# Designing a minibinder for a YhcH/YjgK/YiaL family protein

The binder covers a largely hydrophobic β-sheet surface on its target, a YhcH/YjgK/YiaL family protein from Bacteroidota. Target residues L24, Y26, F71, L73, F75, I95, I97 and I99 line this face, with K98 and R100 along one edge. The 73-residue binder lays two helices across the face and pairs a strand with each side. All structures and binding outcomes here are computed, and none has been measured.

Target sequence: MVTQNPTKNYDSTEWESHKKYIDLQYVISGEEKIAVHPITKLKITKPYDASKDIVNYSGEGNIYTNVPETFFLFFPSDGHRPNITTGGNKADKKIIIKIRYAN

Starting binder: MSEVTDEELERVLSAFFRFRDDPEADAVEEKIPLLSVAGEEEFRRELVRRIGERFRRAGKSAPDVIVSDRVVQ

The two are predicted to dock like this:
Amino acid sequence: MVTQNPTKNYDSTEWESHKKYIDLQYVISGEEKIAVHPITKLKITKPYDASKDIVNYSGEGNIYTNVPETFFLFFPSDGHRPNITTGGNKADKKIIIKIRYAN
Amino acid sequence: MSEVTDEELERVLSAFFRFRDDPEADAVEEKIPLLSVAGEEEFRRELVRRIGERFRRAGKSAPDVIVSDRVVQ
Repeated sequence: MVTQNPTKNYDSTEWESHKKYIDLQYVISGEEKIAVHPITKLKITKPYDASKDIVNYSGEGNIYTNVPETFFLFFPSDGHRPNITTGGNKADKKIIIKIRYAN
Repeated sequence: MSEVTDEELERVLSAFFRFRDDPEADAVEEKIPLLSVAGEEEFRRELVRRIGERFRRAGKSAPDVIVSDRVVQ
């Protein structure tokens, strides 16, 4: 899946994780910041939503600048907070592949 | 039974490079079933290795991979 989304201020983004899918993200063009942290070190703010396969969290983690030639691989235990602006009203275009984790 | 198959890995690789090489391709959600839960570390290791190999065969540097709080190549 290829997406093109506007990036947002940090406070307008959310920490998330997925239970059913491994999440692979790779920026094709543009850039965004993405925060990463193990979910055992984050606090759940929204319980698991099975229709969207998402849990949301609050907390802090390491922030990376996601540029071309970097990809992120998030397993269910890996919390991530994507789409953070690097500045201004920027968008980025990225590939997202959901790989179903066996249940 | 608990091991990731070459078929599963190839489906992920094919989807990744198809989208990367054709940015005008329709966004199709690739939900790729894994046959086993055991082997998360093996899946991660093999996927990263195969992506790097494909980049190197194309004359490019292997991409950095971020998994949780670490970078893996």

Every swap is in the binder. Each variant is built on the current lead, the best design so far, and compared with it.

## Loops and edges of the interface

What does S68H do in the loop after the binder's second strand? It is predicted to stabilize the complex and becomes the current lead. Serine hydrogen-bonds to target D78, and histidine keeps that bond while also reaching target F75. Binder V67 gains contact with target L73 and F75 too. The ring probably helps by serving both a polar and an aromatic neighbour.

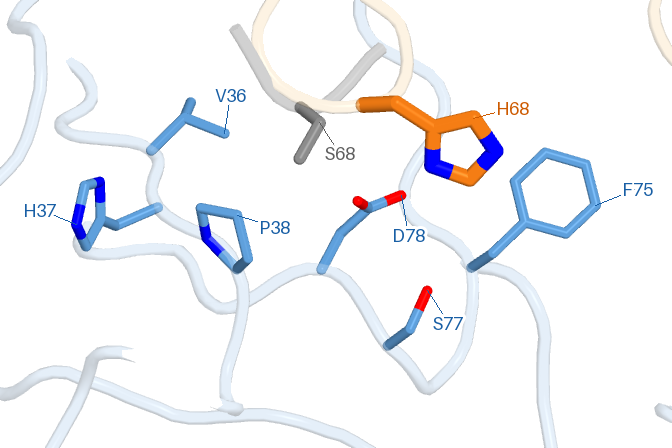
S68H near target F75, S77 and D78, with the old side chain in gray, the new one in orange and target residues in blue. Here and below, any dashes link polar atoms that lie close in one sampled model; only those that persist from model to model count as bonds in the text.

How do R20E in the first helix and E40D in the second fare together? Predicted affinity decreases, and the pair is dropped. Binder R20 only grazes target Y26 and I95, while E40 rests on target F75 and hydrogen-bonds to Y101. Aspartate may be too short for that job, but the variant cannot be placed reliably, so the cause is uncertain.

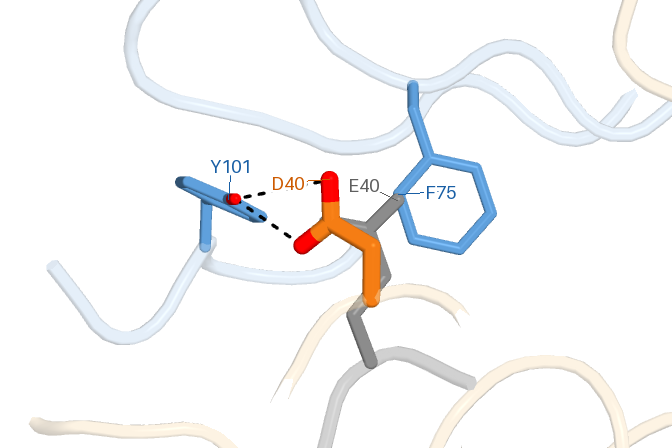
E40D with target F75 and Y101.

What follows from E29A and I32N in the first strand? The calculation strongly disfavors them. In the lead, E29 touches target K98, and I32 lies against target I99 while its backbone pairs with R100. No dependable bound structure emerges for the variant. Trimming the acid or putting a polar amide in a hydrophobic spot could each be costly.

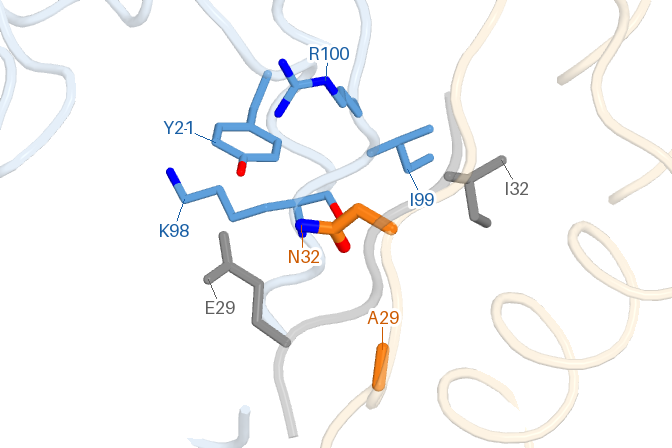
I32N and E29A with target K98, I99 and R100.

What happens with R20Y and, in the loop before the first strand, A27N? Predicted affinity increases, making this the current lead. Tyrosine settles against target Y26, which arginine only brushed. Alanine touched target M1, whereas asparagine hydrogen-bonds to the backbone of target T3 and K94 and nestles among Q4, N5 and K93. Binder E30 also gains backbone bonds to target I96 and K98. Either swap could contribute.

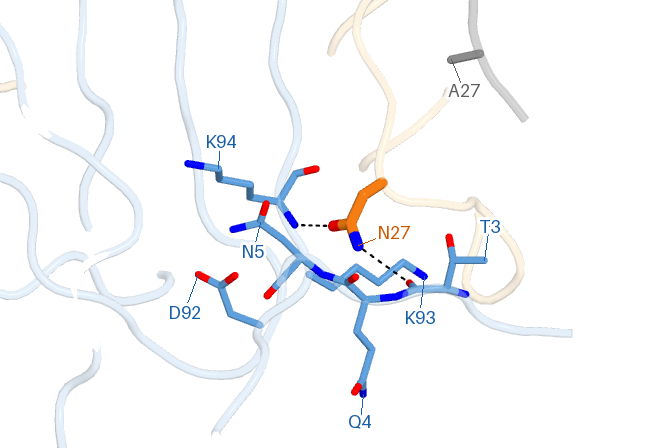
A27N near target T3, Q4, N5, K93 and K94, with the old binder overlaid on the new pose.

## The paired strands

How does the first strand respond to K31E with P33D? The pair is predicted to destabilize the complex and is set aside. Position 31 trades contacts with target Y21 and K98 for a salt bridge to R100, which position 33 scarcely reaches as either residue. Binder N27 loses several contacts. Removing proline might loosen the strand, though the two effects cannot be separated.

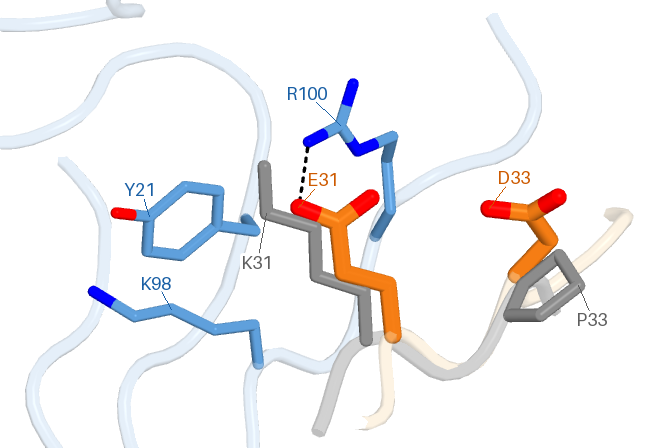
K31E and P33D with target Y21, K98 and R100.

What about E29Q alone? Predicted affinity is essentially unchanged, so the lead keeps E29. Glutamate forms a salt bridge with target K98, while glutamine leans on target I96 instead. That salt bridge appears replaceable, perhaps because the new contact compensates.

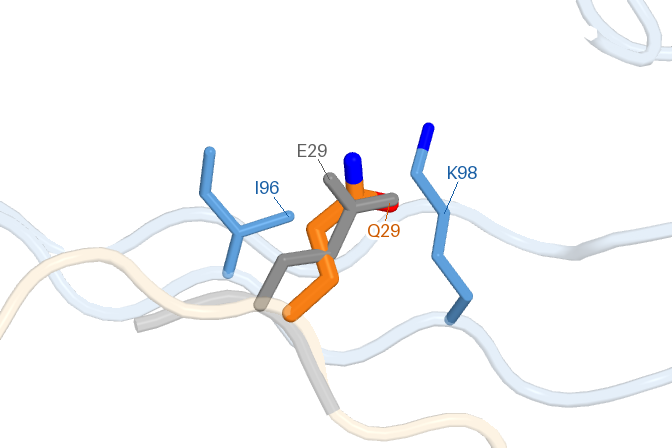
E29Q with target I96 and K98.

Where do I51L in the second helix and D64S in the second strand leave the design? They are disfavored by the calculation and are not kept. Leucine still touches target F71, and serine preserves the backbone bonds to target E69 and F71. Binder N27 loses some contacts far away, but nothing at the swapped sites explains the result.

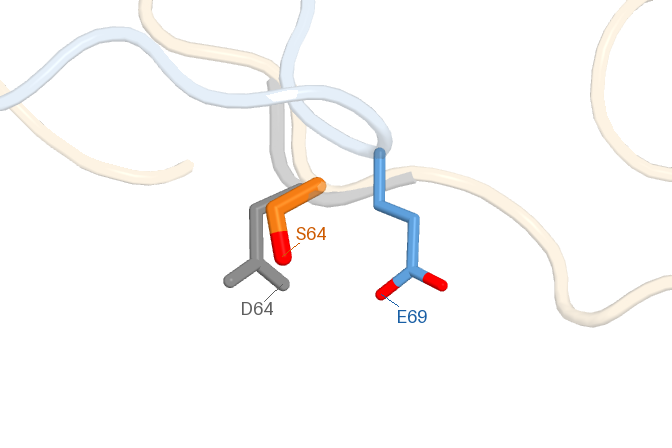
D64S beside target E69.

## The hydrophobic face and its borders

What is the effect of F16K in the first helix? Predicted affinity decreases sharply, and the lead stands. Phenylalanine sits among target L24, Y26, F71, I95 and I97, and with lysine the model finds no convincing placement for the binder. This single swap marks F16 as an anchor, probably because a charge is costly to bury in such a greasy hollow.

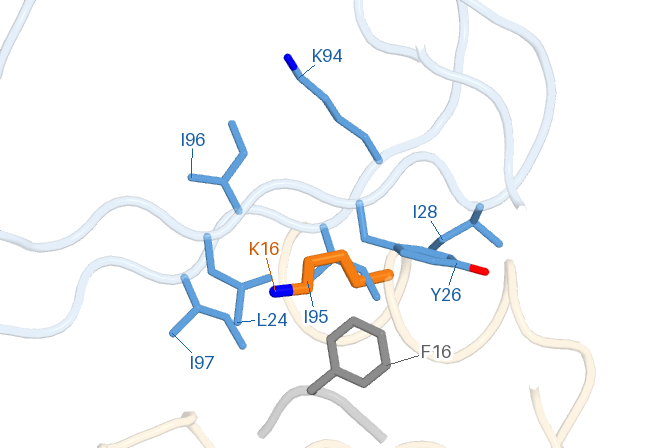
F16K near target L24, Y26, I95 and I97, with the variant overlaid on the earlier design's pose.

How do I51V and, in the second strand, I66N compare with the lead? They are predicted to destabilize the complex greatly. Valine still reaches target F71. Asparagine, however, gives up isoleucine's contacts with target Y64, T70 and F72 and its backbone bond to L73, while binder V67 loses target L73 and F75. A fraying strand pairing is a plausible cause, despite a new salt bridge from binder R70 to target D78.

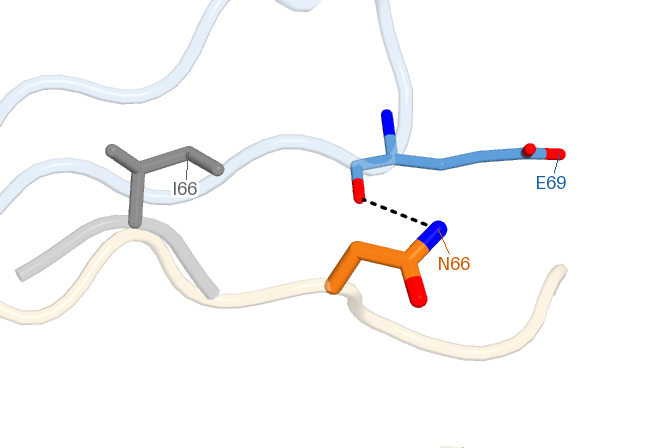
I66N near target E69, with the old binder overlaid on the new pose.

What does N27H do in its loop? The calculation rates it about level with the lead, and N27 stays. Histidine keeps the hydrogen bond to the target K94 backbone and the contact with N5, but loses the bond to T3. The site seems to accept either polar side chain.

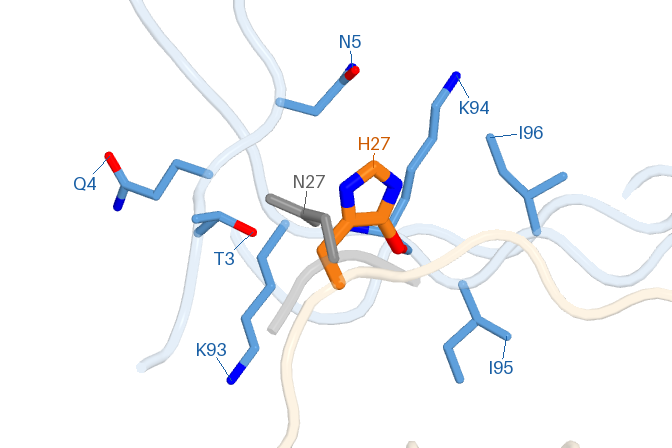
N27H with target T3, N5 and K94.

What comes of R44E and L47F in the second helix? The calculation favors the pair, which becomes the current lead. Glutamate largely withdraws from target L73 and F75, where arginine lay. Position 47 moves from target L73 to L24 and F71, and binder F43 picks up L73. Better filling of the hydrophobic face by phenylalanine is a reasonable explanation, although neither swap is tested alone.

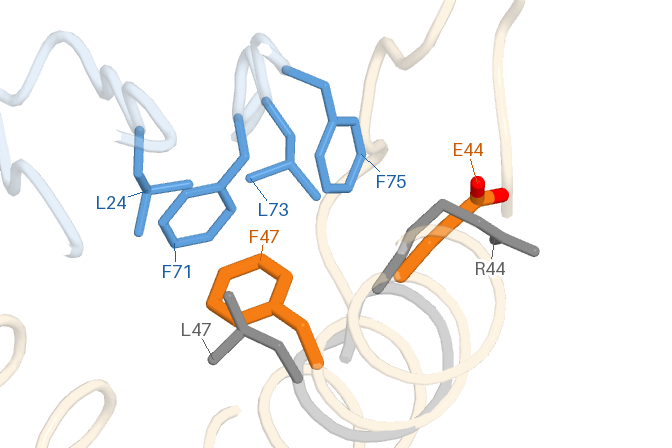
L47F and R44E with target L24, F71, L73 and F75.

## The first strand and the polar rim

How does K31E fare when its partner is I32V? This combination is predicted to stabilize the complex and takes over as the current lead. E31 leaves target Y21, stays against K98 and forms a salt bridge with R100. Valine touches both target I97 and I99, where isoleucine in the previous lead touched only I97, and the backbone pairing holds. Since K31E was disfavored alongside P33D, the partner swap seems to matter.

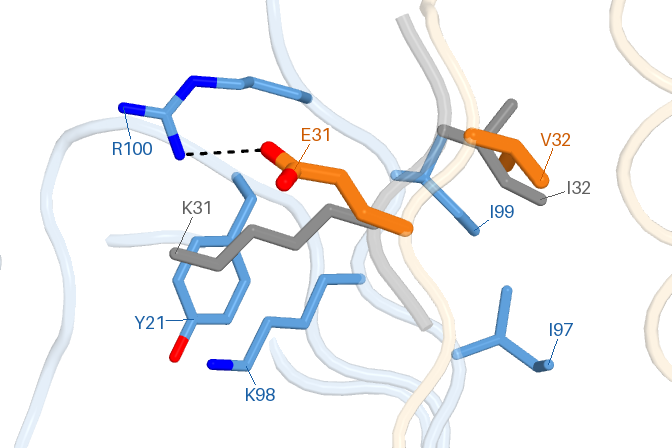
I32V and K31E with target I97, K98, I99 and R100.

What do E40S and F47N do to the second helix's binding face? Predicted affinity decreases steeply, so both are discarded. Binder E40 touches target F75, and F47 touches L24 and F71, but neither replacement holds a lasting contact. Smaller polar side chains probably leave this hydrophobic surface poorly covered.

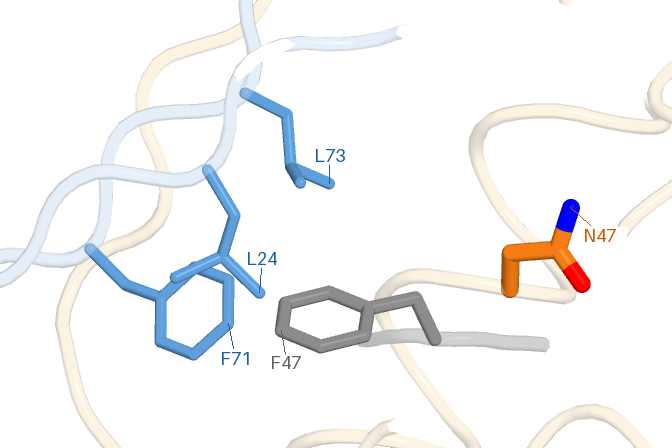
F47N with target L24, F71 and L73.

What about D69Q, in the loop after the second strand? It is disfavored by the calculation, and D69 remains. Aspartate hydrogen-bonds to target N62 and Y64. Glutamine keeps N62 and the bond from its own backbone to Y64, but its side chain turns from Y64 toward target V36 and H37. The shorter, charged group may fit better, since the added contacts bring no predicted benefit.

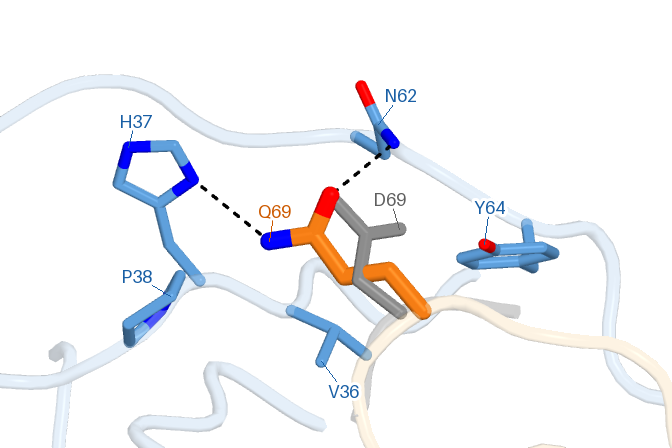
D69Q with target V36, H37, N62 and Y64.

How do E29M and E31R play out in the first strand? They are predicted to destabilize the complex and are not adopted. Methionine keeps contact with target I96 and K98 and adds M1, while arginine hydrogen-bonds to target Y21. The salt bridges to target K98 and R100 both vanish. Replacing acids with a neutral and a positive side chain probably suits this basic edge poorly.

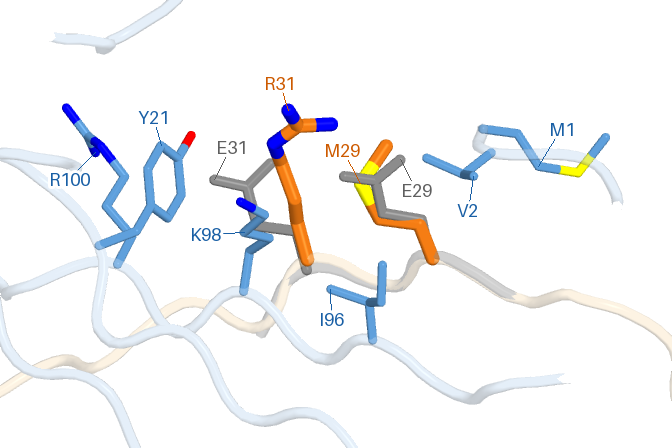
E29M and E31R with target M1, Y21, I96, K98 and R100.

What results from Y20D with E31Q? Predicted affinity decreases, leaving the lead in place. Aspartate loses tyrosine's contact with target Y26 and only skims I28 and I95. Glutamine cannot form the salt bridge to target R100 and hardly meets K98. Either loss could account for the outcome.

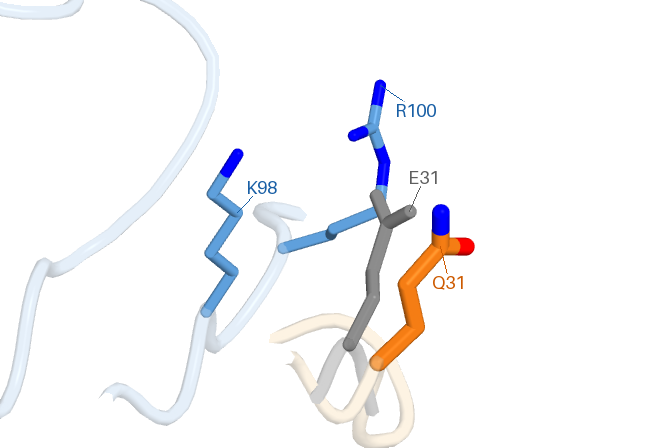
E31Q with target K98 and R100.

## The helices and the sheet beneath

What does F19D do in the first helix? Predicted affinity stays about the same, and the lead retains F19. Both side chains touch target I95. Unlike position 16, this site accepts a charge, probably because it lies at the rim, within reach of water.

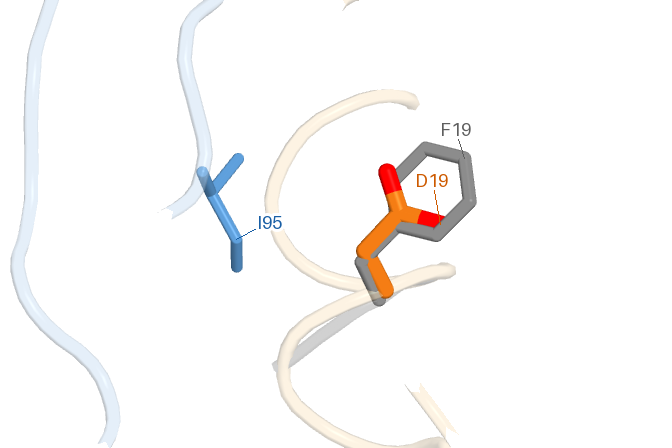
F19D beside target I95.

How does the complex respond to E40Q and I66F? The calculation disfavors them heavily, and neither is kept. Glutamine stays on target F75 and adds a hydrogen bond to Y101. Phenylalanine retains isoleucine's contacts with target Y64, T70 and F72, along with the backbone pairing. These contacts do not explain so large a drop, though the strand might prefer a β-branched residue.

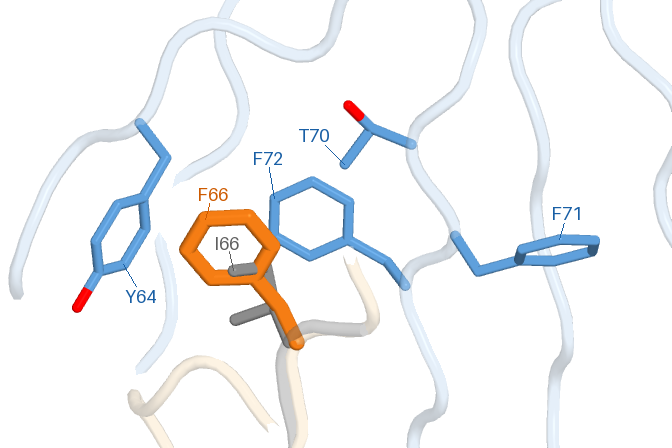
I66F with target Y64, T70, F71 and F72.

What is the result of E29D with F47Y? They are predicted to destabilize the complex severely and are dropped. Aspartate keeps the salt bridge to target K98 but loses I96. Tyrosine still meets target L24 and F71 and adds L73. Burying its hydroxyl without a partner could be costly, but the shortened acid may share responsibility.

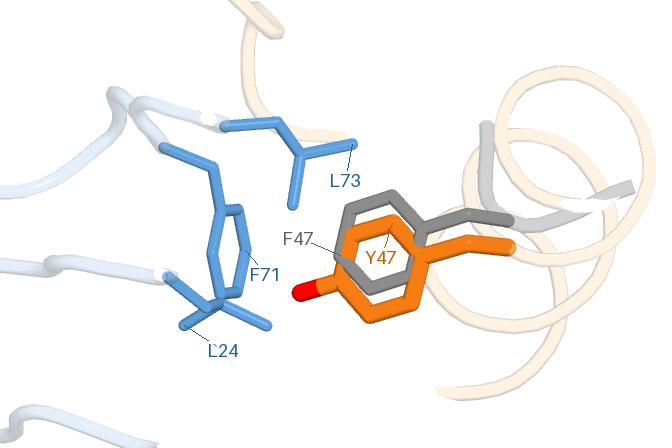
F47Y with target L24, F71 and L73.

## The whole interface

The best design overall carries R20Y, A27N, K31E, I32V, R44E, L47F and S68H. The calculation favors it over the start by a wide margin and models its interface with confidence.

Final binder: MSEVTDEELERVLSAFFRFYDDPEADNVEEEVPLLSVAGEEEFEREFVRRIGERFRRAGKSAPDVIVHDRVVQ

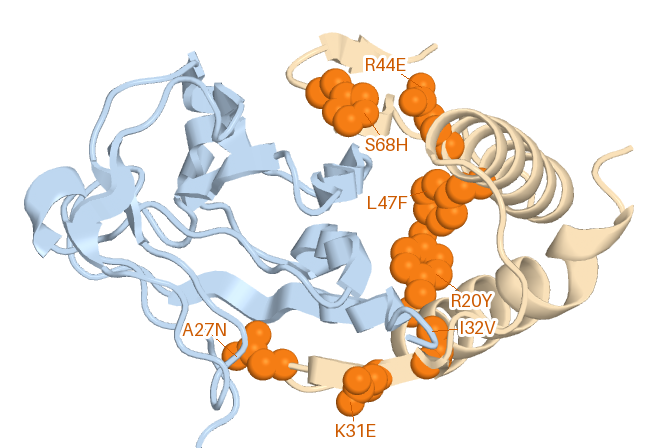
The final complex, with the target in pale blue, the binder in pale orange and side chains that differ from the start as orange spheres.

The predictions favor a hydrophobic centre held between two paired strands. Binder F16 is the clearest anchor, lying against target Y26, F71 and I95, while F43 and F47 cover target L24, F71, L73 and F75 between them. The strands pair with target K94 to R100 and E69 to L73, and the favored designs carry branched aliphatic residues at binder positions 32 and 66.

At the rim, the calculation favors histidine at binder position 68 and aspartate at 69. The best design also has an aromatic at 20, a hydrogen-bond donor at 27, and glutamates at 29, 31 and 40, though their separate contributions are less certain. Binder positions 19, 27 and 29 each tolerate an alternative.

The predictions argue against a charge at binder position 16. More tentatively, because these swaps came in pairs, they argue against polar groups at 32, 47 and 66, a bulky ring at 66, shorter side chains at 40, and removing the acids that face target K98 and R100.